# Fitting a minibinder to a greasy patch with a charged rim

The site on this bacterial polymerase nucleotidyl transferase domain-containing protein posed a mixed chemical problem. Hydrophobic side chains on a helix and its adjoining loop sat beside both acids and arginines. A binder had to cover the greasy surface while accommodating charges of either sign.

Target sequence: MKRDEVLAIVAKHQGELQAMGVKSLALFGSVARDEAKPDSDVDFLVEFDDRPIGLFDVSRVRLYLEDVLGCSVDMGSPDSLKPYLRDRVLKEAICAF

Starting binder, 66 residues: MSERERLIRLFDSALKYLDDFPSYKDFESVYREFVERYGPEKYLGSAEEIERFFRRRFRRFLRERQ

In the starting complex, the binder's first helix lay along the target helix, with A14 against target L55 and F56, and R9 reaching target E66 and D67. Binder loop residues F21 and Y24 covered the area around target G54 and L55, while the second helix gathered around target F56.

All structures and binding effects here were computed, and none was measured. Each round was compared with the parent sequence, meaning the best design up to that point. Edits always refer to the binder.

## Round 1: R9E, L10I, F21I

These edits were predicted to destabilize the complex severely, leaving no reliable binding pose. R9E put an acid where arginine had paired with target E66 and D67, plausibly creating repulsion. The two isoleucines changed the shapes that had fitted target S59, R60 and L63 (L10) and target I53, G54, L55 and V58 (F21). Any of the three could have been responsible.

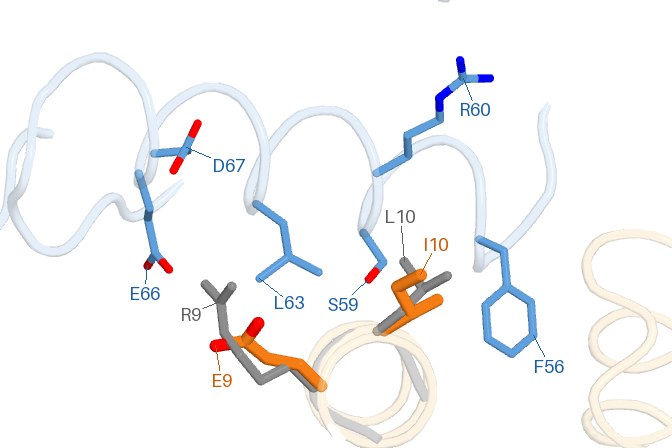
Binder edits L10I and R9E near target F56, S59, R60, L63, E66 and D67, with old side chains gray, new ones orange and target residues blue. Throughout, dashed lines are the polar contacts of just the one model drawn; some don't hold up in repeat predictions, and the text doesn't count them.

## Round 2: L15E, L18Y, F21I

This variant was predicted to bind far worse, and its placement was uncertain. In the first helix, L15 had made no lasting target contact, while L18 touched target L55. F21I was shared with round 1, casting suspicion on the loss of the loop's aromatic ring without isolating it.

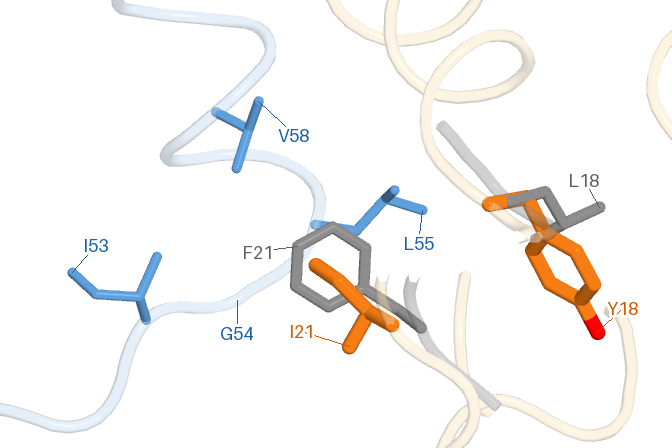
F21I and L18Y beside target I53, G54, L55 and V58.

## Round 3: R9Q, K16E

Predicted binding was essentially unchanged, so the parent sequence stayed. Q9 still rested against target L63 but gave up the salt bridges to target E66 and D67. Meanwhile, E16 replaced a like-charge encounter with target R62 by a salt bridge. The loss and gain may have cancelled, or both may have been minor.

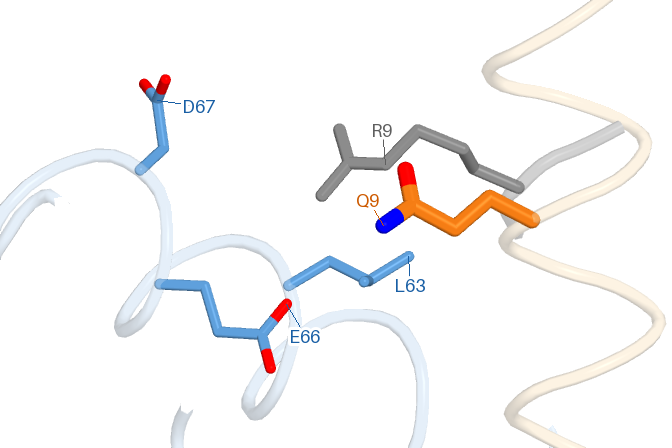
R9Q near target L63, E66 and D67.

## Round 4: L10Q, V30Y

The pair was predicted to destabilize the complex badly, and no trustworthy pose emerged. L10Q placed a polar amide where leucine had fitted against target S59, R60 and L63. In the second helix, V30Y introduced a large ring where a small side chain had met target L55 and F56, possibly crowding them.

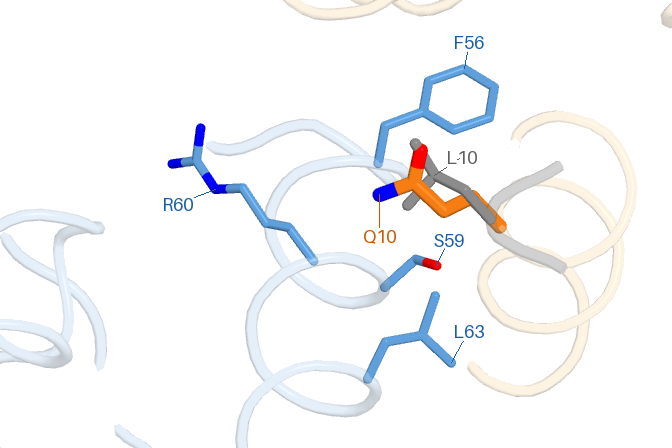
L10Q with target F56, S59, R60 and L63.

## Round 5: F11S, V30F, R37K

Predicted binding became far worse, with no dependable pose. F11 had only grazed target F56, but serine may have weakened the binder's own core. V30F again added bulk beside target L55 and F56, while R37K shortened a side chain that had touched target F56 and paired with target D57.

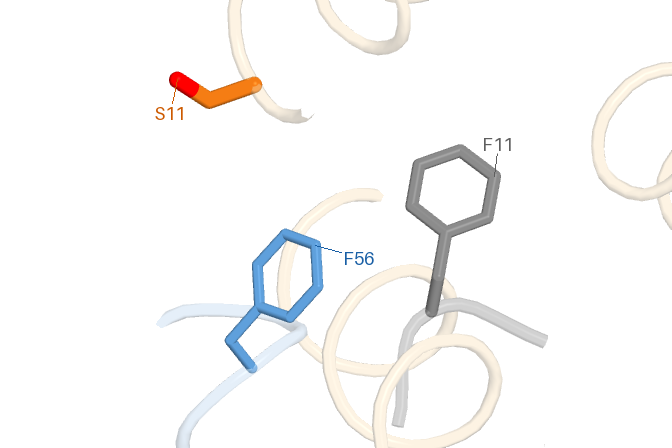
F11S near target F56, with the variant overlaid on the earlier design's pose.

## Round 6: A14Y, Y38D

A large destabilization was predicted, and the binder could not be placed with confidence. A14 had sat against target L55 and F56, its backbone hydrogen-bonded to target S59, so tyrosine probably lacked room. Y38D swapped an aromatic neighbor of target F56 for a charge poorly suited to covering a ring.

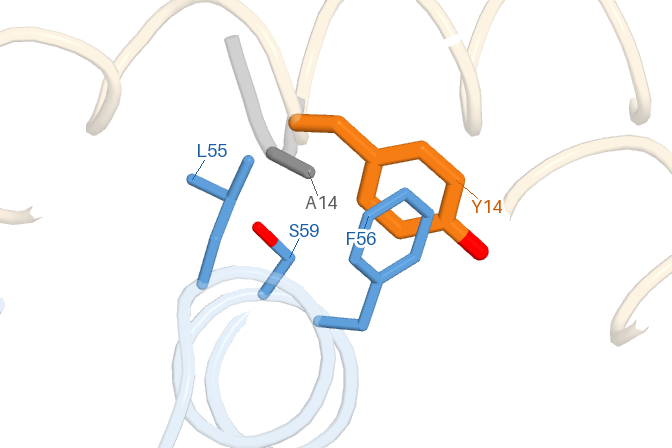
A14Y against target L55, F56 and S59.

## Round 7: S13D, K16R

Together these were predicted to stabilize the complex, and both entered the parent sequence. S13 had hydrogen-bonded to target S59 and R62. D13 kept the bond to target S59 and the contact with target L63, and now formed a salt bridge with target R62. R16 lay against that same arginine despite their like charges, as guanidinium groups can.

Nearby, binder Y17 gained contacts with target L55 and S59, while binder L10 lost its backbone hydrogen bond to target S59. The new salt bridge was a plausible source of the gain, though neither edit was tested alone.

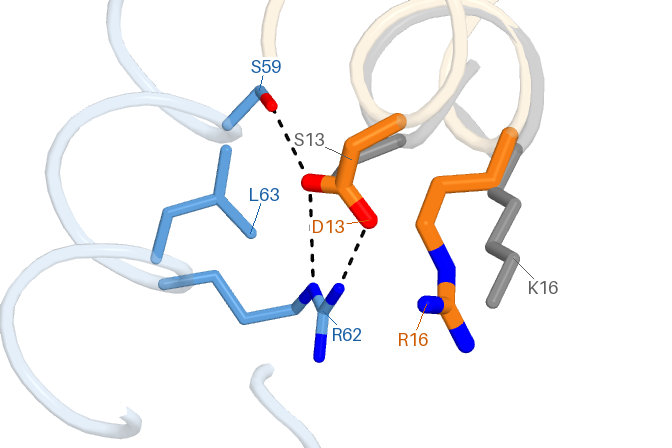
S13D and K16R around target S59, R62 and L63.

## Round 8: V30I, E33S

The variant was predicted to bind worse. Both second-helix positions still touched target F56, and S33 removed a like-charge approach to target D57. However, binder Y24 lost contact with target G54. A small packing shift or serine's weaker helix preference may have outweighed the electrostatic relief.

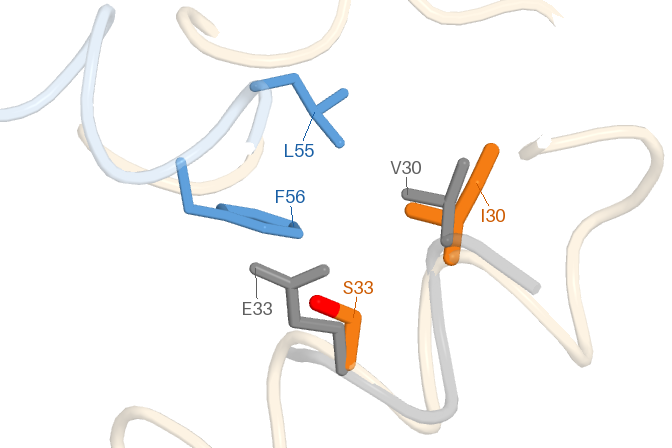
V30I and E33S near target L55 and F56.

## Round 9: Y24N, F34I

These edits were predicted to destabilize the complex greatly, leaving the pose unresolved. Y24 had covered target G54 and L55 from the loop, and F34 had met target F56 from the second helix. Smaller replacements for both rings probably left the hydrophobic patch poorly covered.

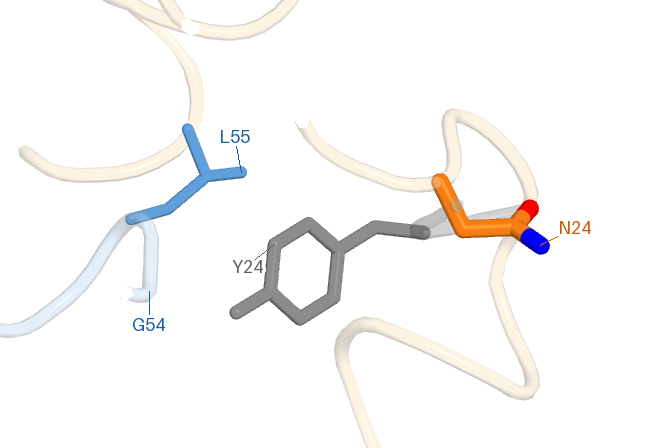
Y24N beside target G54 and L55.

## Round 10: Y17D, L18F, Y38E

Much worse binding was predicted. D17 formed a salt bridge with target R62 but abandoned tyrosine's contacts with target L55, V58 and S59. E38 left target F56 and only brushed target R60, while F18, like the leucine before it, scarcely reached target L55. Binder F21 also lost target I53. The added charge pair apparently could not repay the lost packing.

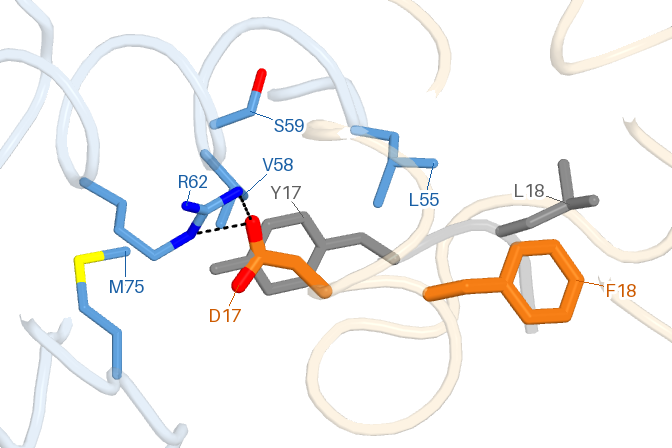
Y17D and L18F with target L55, V58, S59, R62 and M75.

## Round 11: L18Y, S23K

This combination was predicted to bind better and became the parent sequence. Y18 turned a marginal contact with target L55 into real packing, plausibly extending the hydrophobic cover. In the loop, K23 just reached target I53 and G54, where serine had made no stable contact. L18Y had also appeared in round 2, suggesting that the trouble there came from its companions or the earlier background.

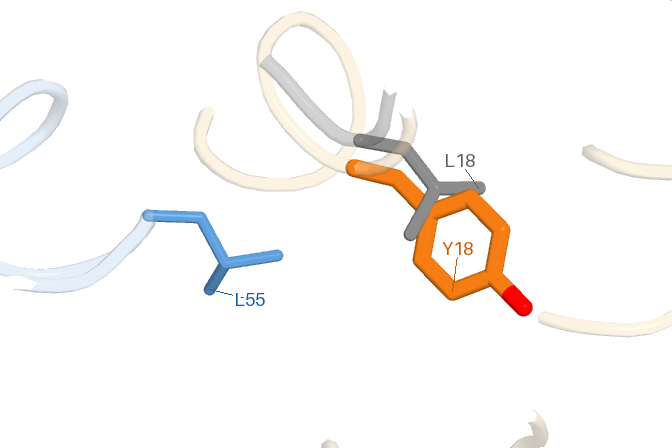
L18Y next to target L55.

## Round 12: Y18S, E33W

The complex was predicted to be far less stable, with no credible pose. Y18S removed the ring that had just settled against target L55. E33W eliminated a like charge near target D57, but put a very bulky side chain beside target F56. Lost packing, crowding or both could have explained the result.

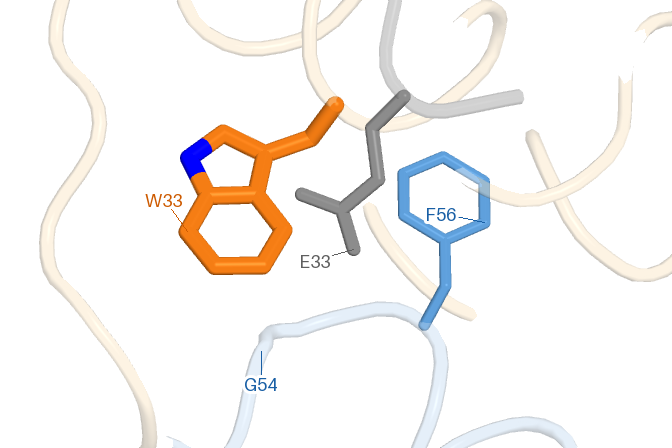
E33W near target G54 and F56.

## Round 13: D13T, Y17D, A47E

This set was predicted to bind far worse. T13 touched target S59, R62 and L63 but lost aspartate's hydrogen bond and salt bridge. D17 paired with target R62 instead, again sacrificing tyrosine's packing. Position 47, in the third helix, stayed clear of the target. Binder L10 and F11 lost target F56, although binder V30 and R37 gained contacts with target L55 and F56, respectively. Moving the acid from position 13 to 17 appeared to be a poor exchange.

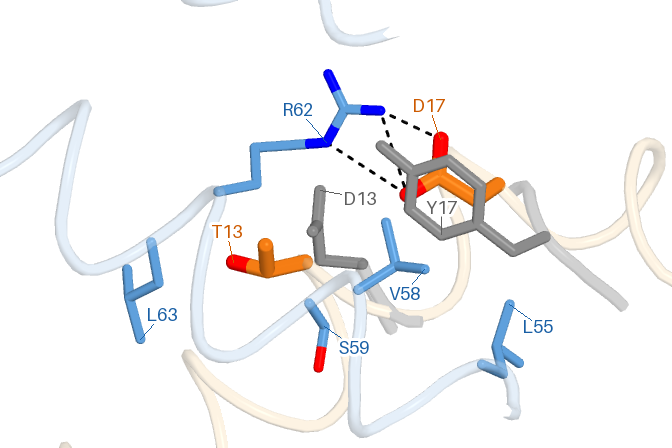
D13T and Y17D with target L55, V58, S59, R62 and L63.

## Round 14: A14M, R16K, R37K

Strong destabilization was predicted. M14 retained alanine's contacts and K37 kept the salt bridge to target D57, but K16 remained near target R62 without packing against it. Elsewhere, binder F11 lost target F56 and binder Y17 lost target L55. Methionine may have wedged the surfaces apart, though the contacts did not clearly explain so large a drop.

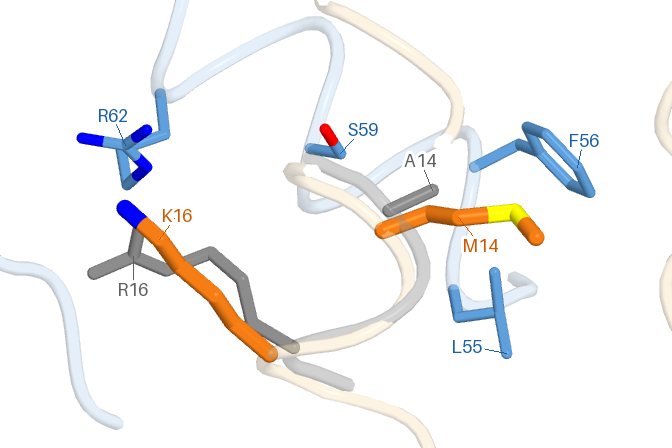
A14M and R16K near target L55, F56, S59 and R62.

## Round 15: R16A, R37Y

Replacing both arginines was predicted to make binding worse. Neither new residue held a target contact, so the packing against target R62 and the salt bridge to target D57 disappeared. Those interactions apparently mattered more than relieving like-charge approaches to target R60, R62 and D57.

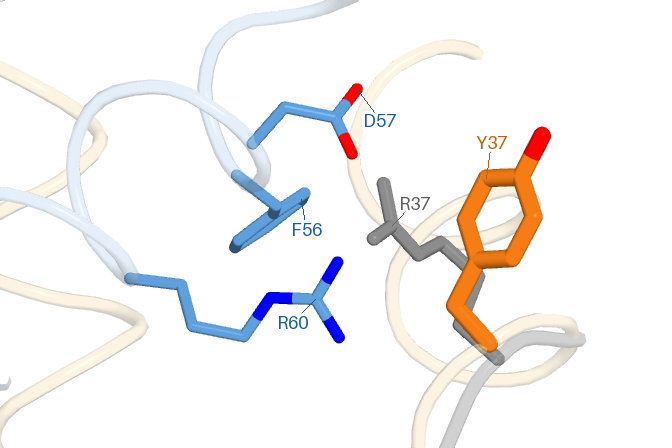
R37Y near target F56, D57 and R60.

## Round 16: D20K, A47E, I50A

The three edits were predicted to stabilize the complex, and all were carried into the parent sequence. Position 20 ended the first helix, while 47 and 50 lay in the third. None had steady target contact before or after, so the contacts did not explain the gain. An effect on the binder's fold or overall electrostatics was possible.

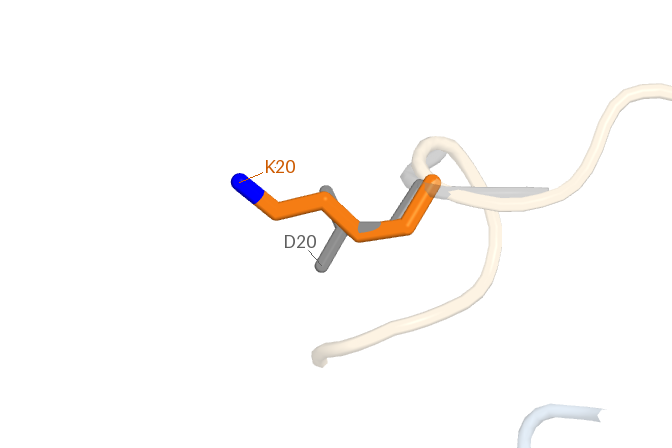
D20K, with no target residue close enough to be drawn.

## Round 17: R16F, V30T

Predicted binding was much worse. F16 no longer contacted target R62, and T30 kept target F56 but lost target L55. Binder D13 added packing against target S59, evidently too little to compensate. Threonine resembles valine in shape, but its hydroxyl may have suited this greasy spot poorly.

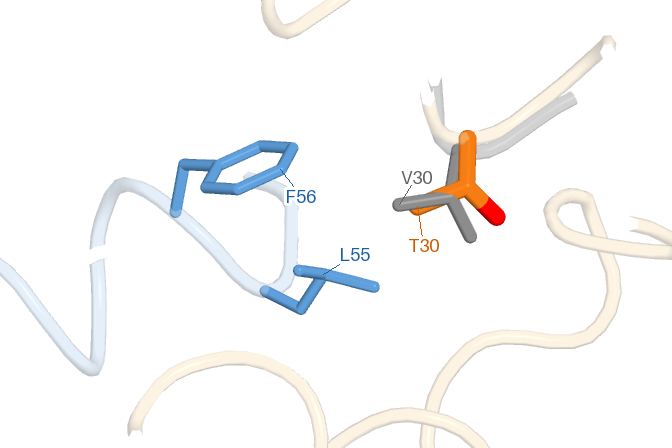
V30T beside target L55 and F56.

## Round 18: R9F, F21W, F34W

These edits were predicted to destabilize the complex heavily, and no convincing pose remained. R9F removed the charge that had paired with target D67. The tryptophans enlarged rings already fitted against target I53, G54, L55 and V58 (position 21) and target F56 (position 34), and may have overfilled those spaces.

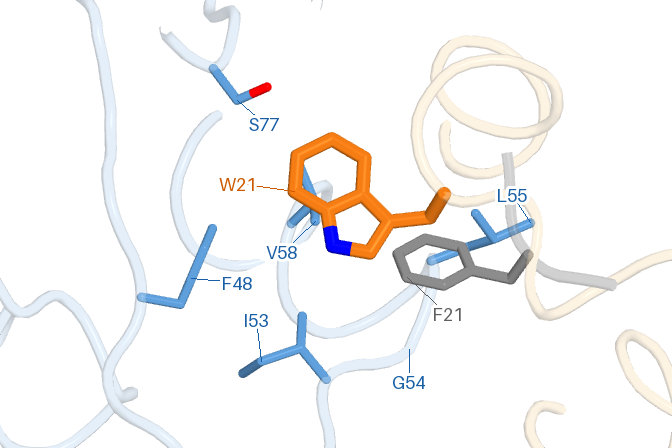
F21W with target F48, I53, G54, L55, V58 and S77.

## Round 19: R9N, Y17V

The pair was predicted to bind far worse. N9 lost both target L63 and D67, while V17 still touched target L55, V58 and S59. Binder L10 came away from target F56, S59 and R60. New contacts joined binder K20 to target D74 and binder F21 to target V46 and F48, suggesting that the binder had slid into a less favorable position.

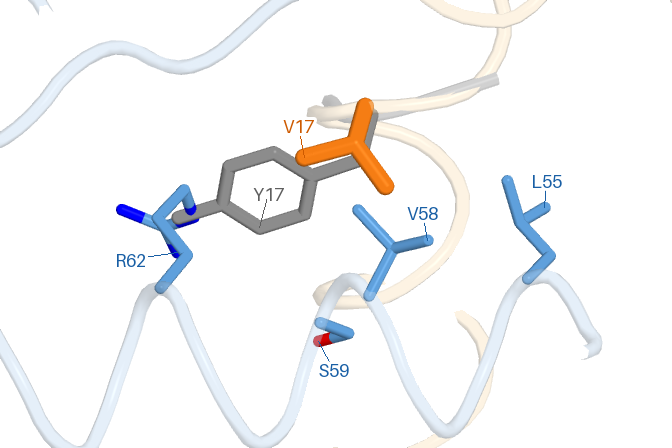
Y17V near target L55, V58, S59 and R62, with the old binder overlaid on the new pose.

## What this target wants from a binder

The best design came from round 16 and carried S13D, K16R, L18Y, D20K, S23K, A47E and I50A. It was predicted to bind far better than the starting binder, with a confidently modelled interface.

Final sequence: MSERERLIRLFDDALRYYDKFPKYKDFESVYREFVERYGPEKYLGSEEEAERFFRRRFRRFLRERQ

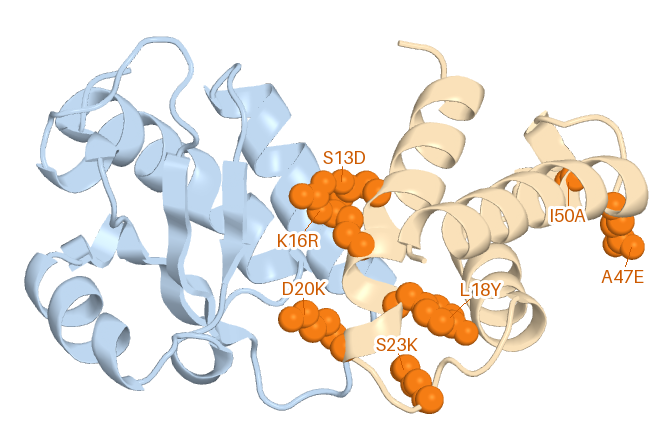
The final complex, with the target pale blue, the binder pale orange and side chains that differ from the start as orange spheres.

Because edits always came in groups, preferences at single positions remained inferences. The predictions favored a close-fitting hydrophobic cover over target L55, F56 and V58. Binder Y17, Y18, F21 and Y24 supplied rings around target L55, with Y24 also hydrogen-bonding to its backbone. Binder L10, F11, F34 and Y38 surrounded target F56, while small, nonpolar A14 and V30 fitted against both target L55 and F56.

At the rim, the predictions favored an acid at binder position 13, meeting target S59 and R62, with R16 alongside. Binder R37 paired with target D57 and binder R9 with target D67, although glutamine at position 9 was tolerated together with K16E.

The changes to avoid, by these predictions, were extra bulk at binder positions 14 and 30, smaller or larger replacements for F21 and F34, and acids in place of Y17 or Y38. New salt bridges looked useful only when the hydrophobic packing stayed intact.